Interviewer: What surface does the binder cover on this target, a Tyr recombinase domain-containing protein?

Designer: A mostly helical face, where hydrophobic patches lie among charged side chains. The structures and binding effects here all come from computation, so they are plausible estimates rather than measurements.

Interviewer: The target sequence is: MNAILTVTEFDRIRRNLEQVSDTWADLWTLLSLTRLRVTQLLRCRYQDINEGIISLPGHGGVNEQQLTLSYTALAIISHRRKRHPFDIFLFQSHSRRVSPPQGPVTLIAFNTALKRASRGATHKTVSSRSALWVTTVTRRATG

The starting 66-residue minibinder is: MEEEERELARVLRPYLIRILKDLYESFGFDPSRVEELERNPNDGDAFEEAVRKFLELYEESERRRR

Backbone model:
């Protein structure tokens, strides 16, 4: 069940994630900025980004999709690339228990961090998909 | 959508400005533009221009490294 977070709740979660790892804070932020699912974003590689456009792989014979990245998203990605110049994945794991080249951080690890970060930030049940529907509206508008 | 993106950008602005400052400094670019943004974080146009300028400088730096 995906909660609809306020902008304030979203930022509180980001701050809590940042205390654990800037990787988690960046991932949470990019999920909102790109509106991608977490599994899509975790598979993204720097080589998949050309001139601000990220190519997303096709699935089951479906053609690749392209997404234009906002300037804000590009700034975050550029920041991560500067800090980790030899990484292949935008969110590469740096666990010393796995031989290089490491894959991306795992969904299980992110979900664990996210569950912990959401405590004290919101009473709502939060998942990675909650980043997709951040709203300024505190109540549903009847239209 | 635009209202939600605008408000999210506003709330995230201090975090994004810090990222941008770290980027400017890390690549040896003059951070003065971003330091001014720290004092006036609600200027969304200035923020976007600072990001765009960083990306221009970054792309130039990448071309020269090639």
């Amino acid at each position: 069940m995906n909660a609809i977070l306020t902008v304030t709740e979203f930022d509180r979660i980001r701050r809590n994630l940042e205390q654990v790892s800037d990787t988690w804070a960046d991932l949470w932020t990019l999920l909102s900025l790109t509106r991608l699912r977490v599994t899509q974003l975790l598979r993204c590689r720097y080589q998949d980004i050309n001139e601000g456009i990220i190519s997303l792989p096709g699935h089951g014979g479906v053609n690749e999709q392209q997404l234009t990245l906002s300037y804000t998203a590009l700034a975050i990605i550029s920041h991560r690339r500067k800090r980790h110049p030899f990484d292949i994945f935008l969110f590469q794991s740096h666990s010393r228990r796995v031989s290089p080249p490491q894959g991306p951080v795992t969904l299980i690890a992110f979900n664990t961090a996210l569950k912990r970060a959401s405590r004290g930030a919101t009473h709502k049940t939060v998942s990675s998909r909650s980043a997709l529907w951040v709203t300024t509206v505190t109540r549903r508008a009847t239209g | 959508m635009e209202e939600e993106e605008r408000e999210l950008a506003r709330v995230l602005r201090p975090y994004l400005i810090r990222i941008l400052k770290d980027l400017y400094e890390s690549f040896g670019f003059d951070p003065s533009r971003v330091e001014e943004l720290e004092r006036n974080p609600n200027d969304g146009d200035a923020f976007e221009e600072a990001v765009r300028k960083f990306l221009e400088l970054y792309e130039e730096s990448e071309r020269r490294r090639r």

Each variant alters the template, meaning the best binder so far. In binder helix 3, Arg52 rests against target Tyr71. What's the verdict on R52A?

Designer: Neutral: predicted binding is about the same. Alanine still touches Tyr71, suggesting the long, charged side chain adds little.

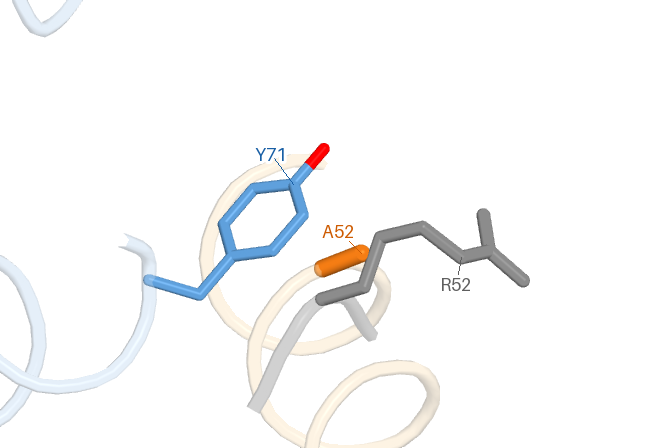
R52A beside target Tyr71, with the old side chain gray, the new one orange and target residues blue. Only one of the repeated predictions is pictured each time, with dashes for its possible hydrogen bonds; the text counts only contacts that most of the models share.

Interviewer: In binder helix 1, Leu8 meets target Val7 and Phe10. Would L8T strengthen binding?

Designer: No, predicted binding weakens sharply, and the binder has no reliable placement. Small, polar threonine probably covers this hydrophobic patch poorly.

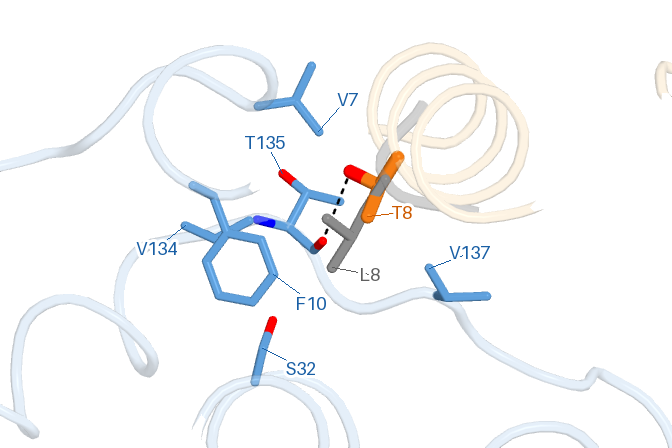
L8T near target Val7 and Phe10.

Interviewer: Binder Val11 touches target Val7 and Asp11, and Arg52 meets target Tyr71. Which binds more tightly, V11I/R52G or the template?

Designer: The template, by prediction. Ile11 keeps the same partners, while Gly52 only grazes Tyr71. Glycine may loosen the helix, but either substitution could be responsible.

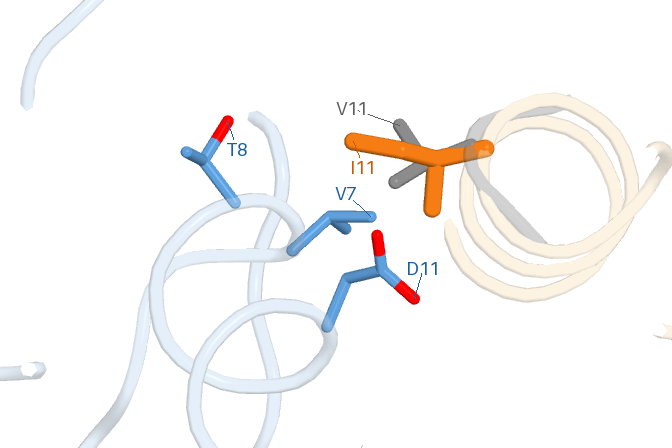
V11I near target Val7 and Asp11.

Interviewer: Back to binder Leu8, against target Val7 and Phe10. How does L8W fare?

Designer: Unfavourably, with weaker predicted binding. Tryptophan reaches target Phe10, Thr29, Ser32 and Leu33, hydrogen bonding to Ser32, but leaves Val7. Its bulk may fit poorly despite the added contacts.

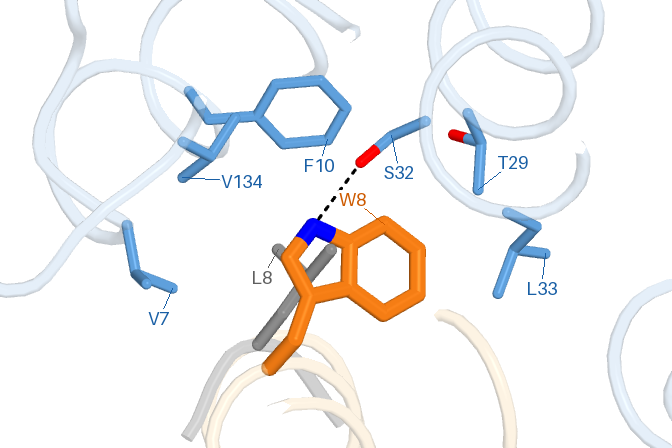
L8W among target Phe10, Thr29, Ser32 and Leu33.

Interviewer: Binder Met1, in a loop, touches target Arg35 and Trp133, while Leu23 lies against target Ser78 and His79. Would M1N/L23I bind better?

Designer: No, it is predicted to bind far worse, with no dependable arrangement. Lost methionine packing or isoleucine's different branching could be responsible.

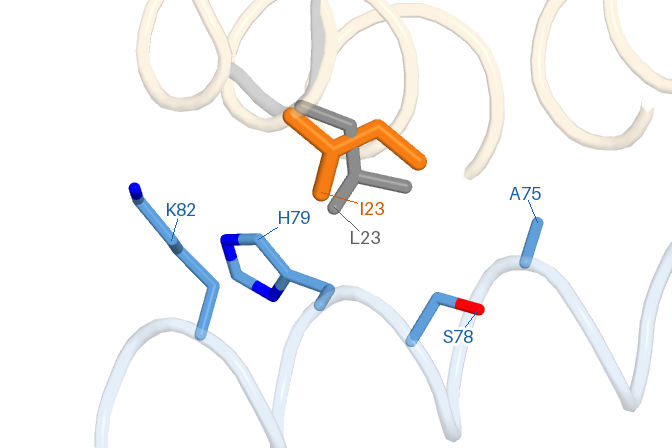
L23I near target Ser78, His79 and Lys82.

Interviewer: Binder Asp22 contacts target His79, and Arg52 contacts target Tyr71. How does D22P/R52M compare with the template?

Designer: The template is expected to bind much more tightly. Met52 keeps the Tyr71 contact, but Pro22 has no lasting partner. Proline, which lacks a backbone amide hydrogen, plausibly disrupts helix 1, though its effect isn't isolated.

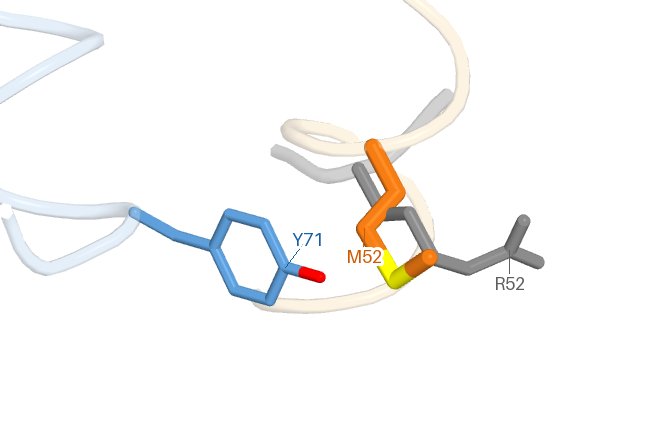
R52M beside target Tyr71.

Interviewer: Binder Glu4, early in helix 1, touches target Thr135. What's the verdict on E4R?

Designer: Neutral, with computed binding essentially unchanged, so the template stays. Arginine lies against target Val134 and hydrogen bonds to its backbone, but repulsion from target Arg35 may offset that.

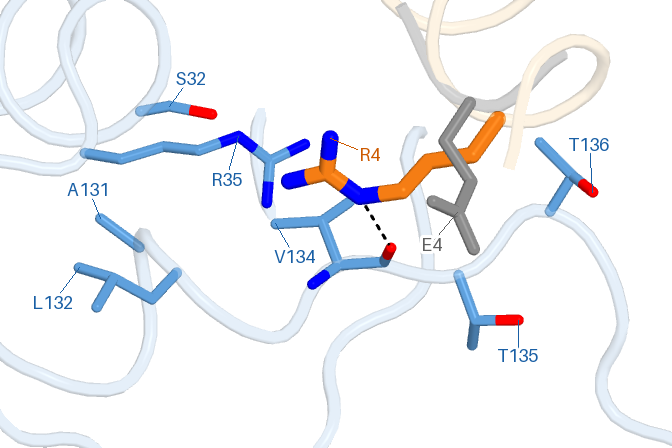
E4R near target Arg35, Val134 and Thr135.

Interviewer: Binder Leu23 meets target Ser78 and His79, and Arg52 meets target Tyr71. Would L23A/R52Q tighten binding?

Designer: No, modelled binding falls steeply, and no clear docking emerges. Since position 52 tolerates alanine, losing leucine's bulk is the likelier cause.

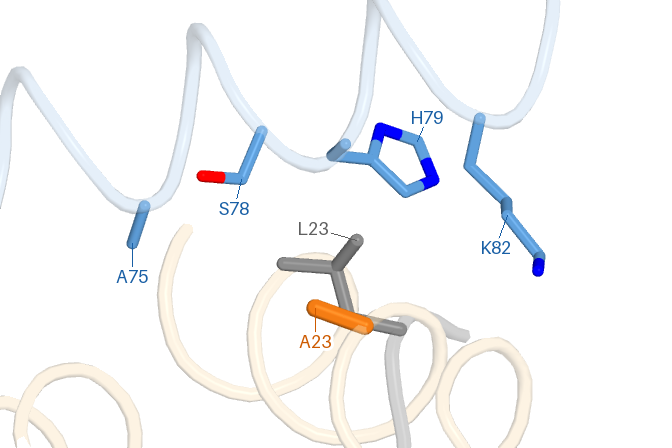
L23A near target Ser78 and His79.

Interviewer: Midway along helix 1, binder Tyr15 leans on target Arg14 and hydrogen bonds to target Asp26. Which binds more tightly, Y15R or the template?

Designer: Y15R, by a large predicted margin, and it becomes the template. Arginine forms salt bridges with target Glu18 and Asp26, apparently outweighing repulsion from Arg14. Elsewhere, binder Leu12 now touches Arg14, and target Lys82 gains a salt bridge with binder Asp22 and contact with binder Leu23.

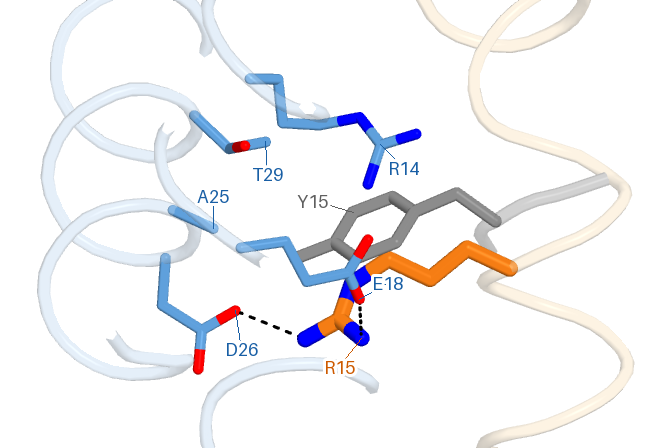
Y15R among target Arg14, Glu18 and Asp26.

Interviewer: Binder Leu8 now sits against target Phe10 and Leu33. What's the verdict on L8Y?

Designer: Strongly unfavourable for predicted binding, with no convincing placement. As with tryptophan, an aromatic ring seems ill suited here.

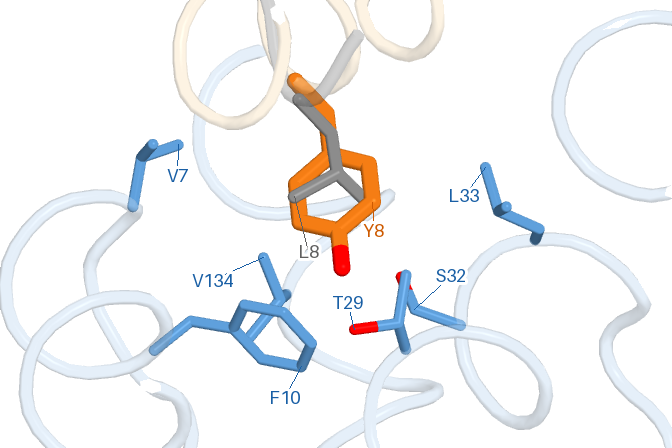
L8Y near target Phe10 and Leu33.

Interviewer: Binder Glu4 now touches target Thr135 and Thr136, with Leu8 still on target Phe10 and Leu33. Would E4R/L8I strengthen binding?

Designer: Yes, predicted binding improves, and both substitutions enter the template. Arg4 hydrogen bonds to target Ser32, through its side chain and backbone, and touches target Val134 and the like-charged Arg35. Ile8 rests on Phe10. E4R alone is neutral on the earlier template, so the gain could reflect isoleucine, the pairing or the changed background.

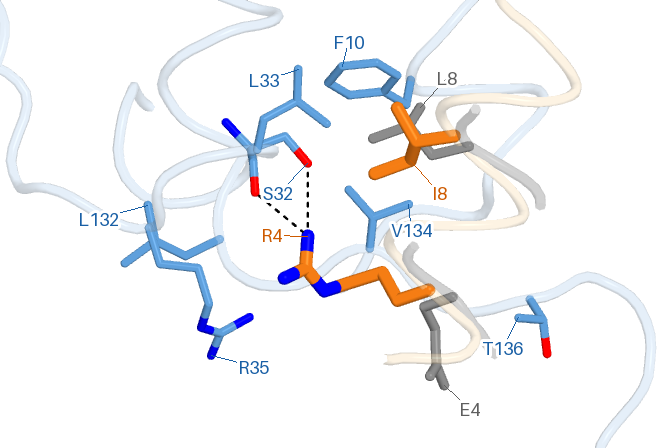
E4R/L8I near target Phe10, Ser32, Arg35 and Val134.

Interviewer: In helix 3, binder Phe47 touches target Thr72. Which holds more tightly, F47I or the template?

Designer: F47I is predicted to, and it becomes the template. Ile47 itself makes no consistent target contact. Binder Leu12 gains target Thr29, binder Ile19 gains target Ala75, and binder Arg18 forms a salt bridge with target Glu18. Meanwhile, binder Arg15 loses a bridge to target Asp22, and binder Leu16 leaves target Ile76. The smaller side chain may let helix 1 settle differently.

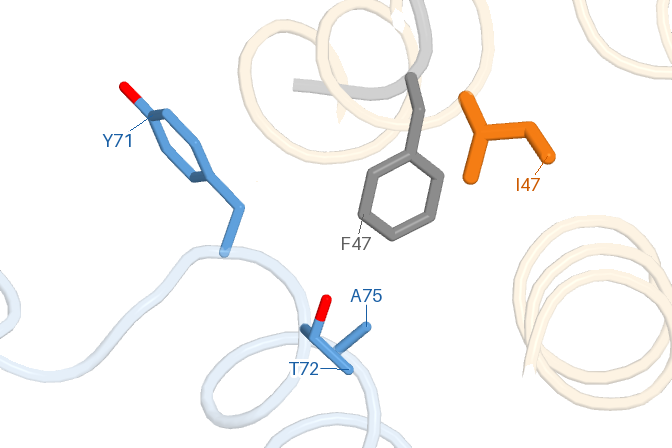
F47I near target Tyr71, Thr72 and Ala75.

Interviewer: Binder Ala9 only brushes target Thr72, while Val11 meets target Val7 and Asp11. What's the verdict on A9I/V11A?

Designer: Unfavourable, with much weaker computed binding. Ile9 presses against Thr72, but Ala11 loses Val7. Binder Arg4 and Ile8 also lose target Arg35 and Leu33, respectively. Added bulk at 9, lost bulk at 11, or both may unseat the helix.

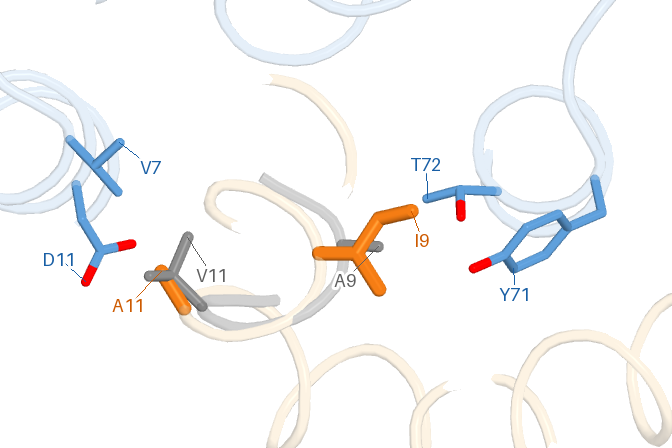
A9I/V11A near target Val7, Asp11 and Thr72.

Interviewer: Binder Leu12 contacts target Arg14 and Thr29, and Val51 contacts target Tyr71 and Ala75. Would L12E/V51M bind more strongly?

Designer: No, far more weakly, by prediction. Glu12 forms a salt bridge with Arg14 and a hydrogen bond to Thr29, but approaches negatively charged target Asp11. Met51 adds target Thr72. Repulsion, the cost of burying charge or crowding by methionine might outweigh those gains.

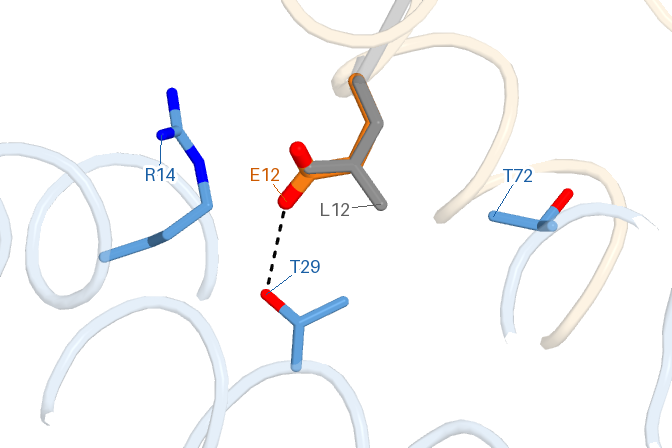
L12E near target Arg14 and Thr29.

Interviewer: Binder Val11 covers target Val7 and Asp11, and Val51 covers target Tyr71 and Ala75. How does V11A/V51A compare with the template?

Designer: The template has far stronger modelled binding. Ala11 scarcely reaches its partners, and Ala51 keeps only Tyr71. Contacts appear with target Ser70, Ala75 and Ile76, but the start of helix 1 loses packing. Alanine is probably too small at one or both positions.

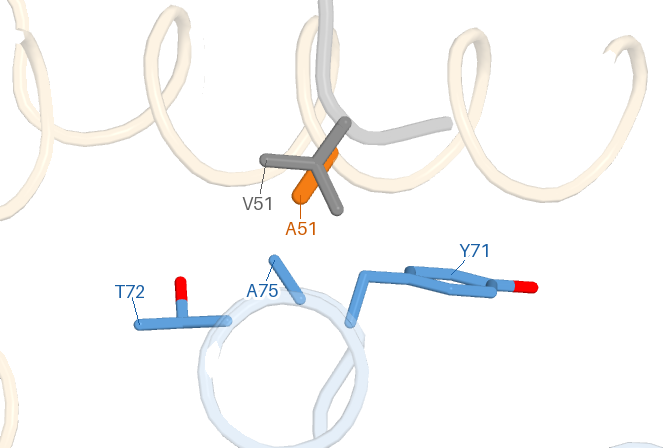
V51A near target Tyr71 and Ala75.

Interviewer: Binder Leu16 rests on target Thr72. What's the verdict on L16F?

Designer: Very unfavourable for predicted binding, leaving the binder's position uncertain. The rigid ring may not fit where leucine does.

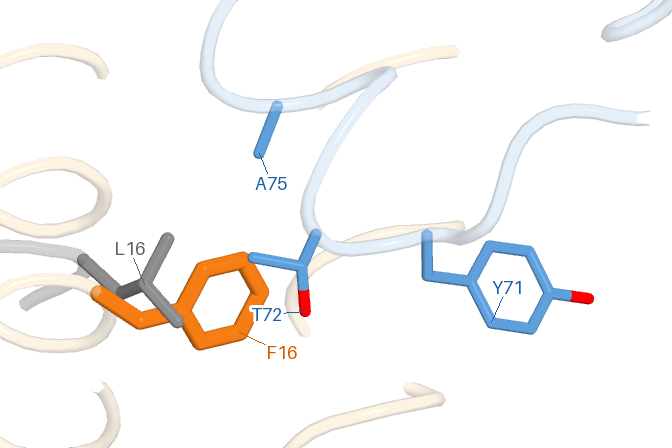
L16F near target Tyr71, Thr72 and Ala75.

Interviewer: Binder Glu7 touches target Val7 and Thr136. Would E7A strengthen binding?

Designer: No, expected binding stays about the same, and the template keeps glutamate. Alanine retains Val7, so the Thr136 contact seems dispensable.

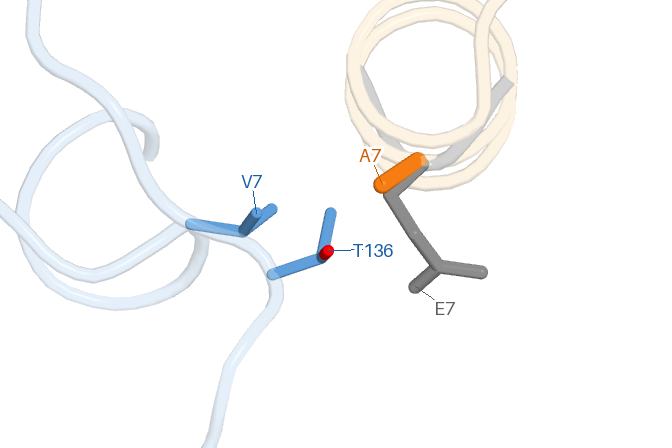
E7A near target Val7 and Thr136.

Interviewer: Which design is best overall?

Designer: E4R/L8I/Y15R/F47I, with a confidently modelled interface and far better predicted binding than the start. Its sequence is: MEEREREIARVLRPRLIRILKDLYESFGFDPSRVEELERNPNDGDAIEEAVRKFLELYEESERRRR

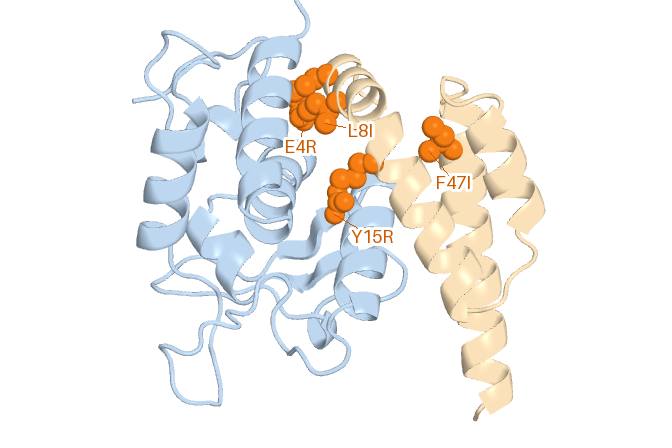
The final complex, with the target pale blue, the binder pale orange and the E4R/L8I/Y15R/F47I side chains as orange spheres.

Interviewer: What does this target want from a binder?

Designer: Helix 1 carries most of the interface, and the predictions most clearly favour arginine at binder position 15, facing target Glu18 and Asp26. They also favour Arg4 together with Ile8, near target Ser32 and Phe10, and isoleucine over phenylalanine at 47.

Medium-sized aliphatic side chains appear to suit binder positions 8 and 16, and probably 11, 12, 23 and 51, although that evidence comes from paired substitutions. Positions 7 and 52 tolerate alanine. The predictions discourage threonine or large aromatics at 8 and phenylalanine at 16. More tentatively, they argue against glutamate at 12, proline at 22, and trimming 11, 23 or 51 to alanine.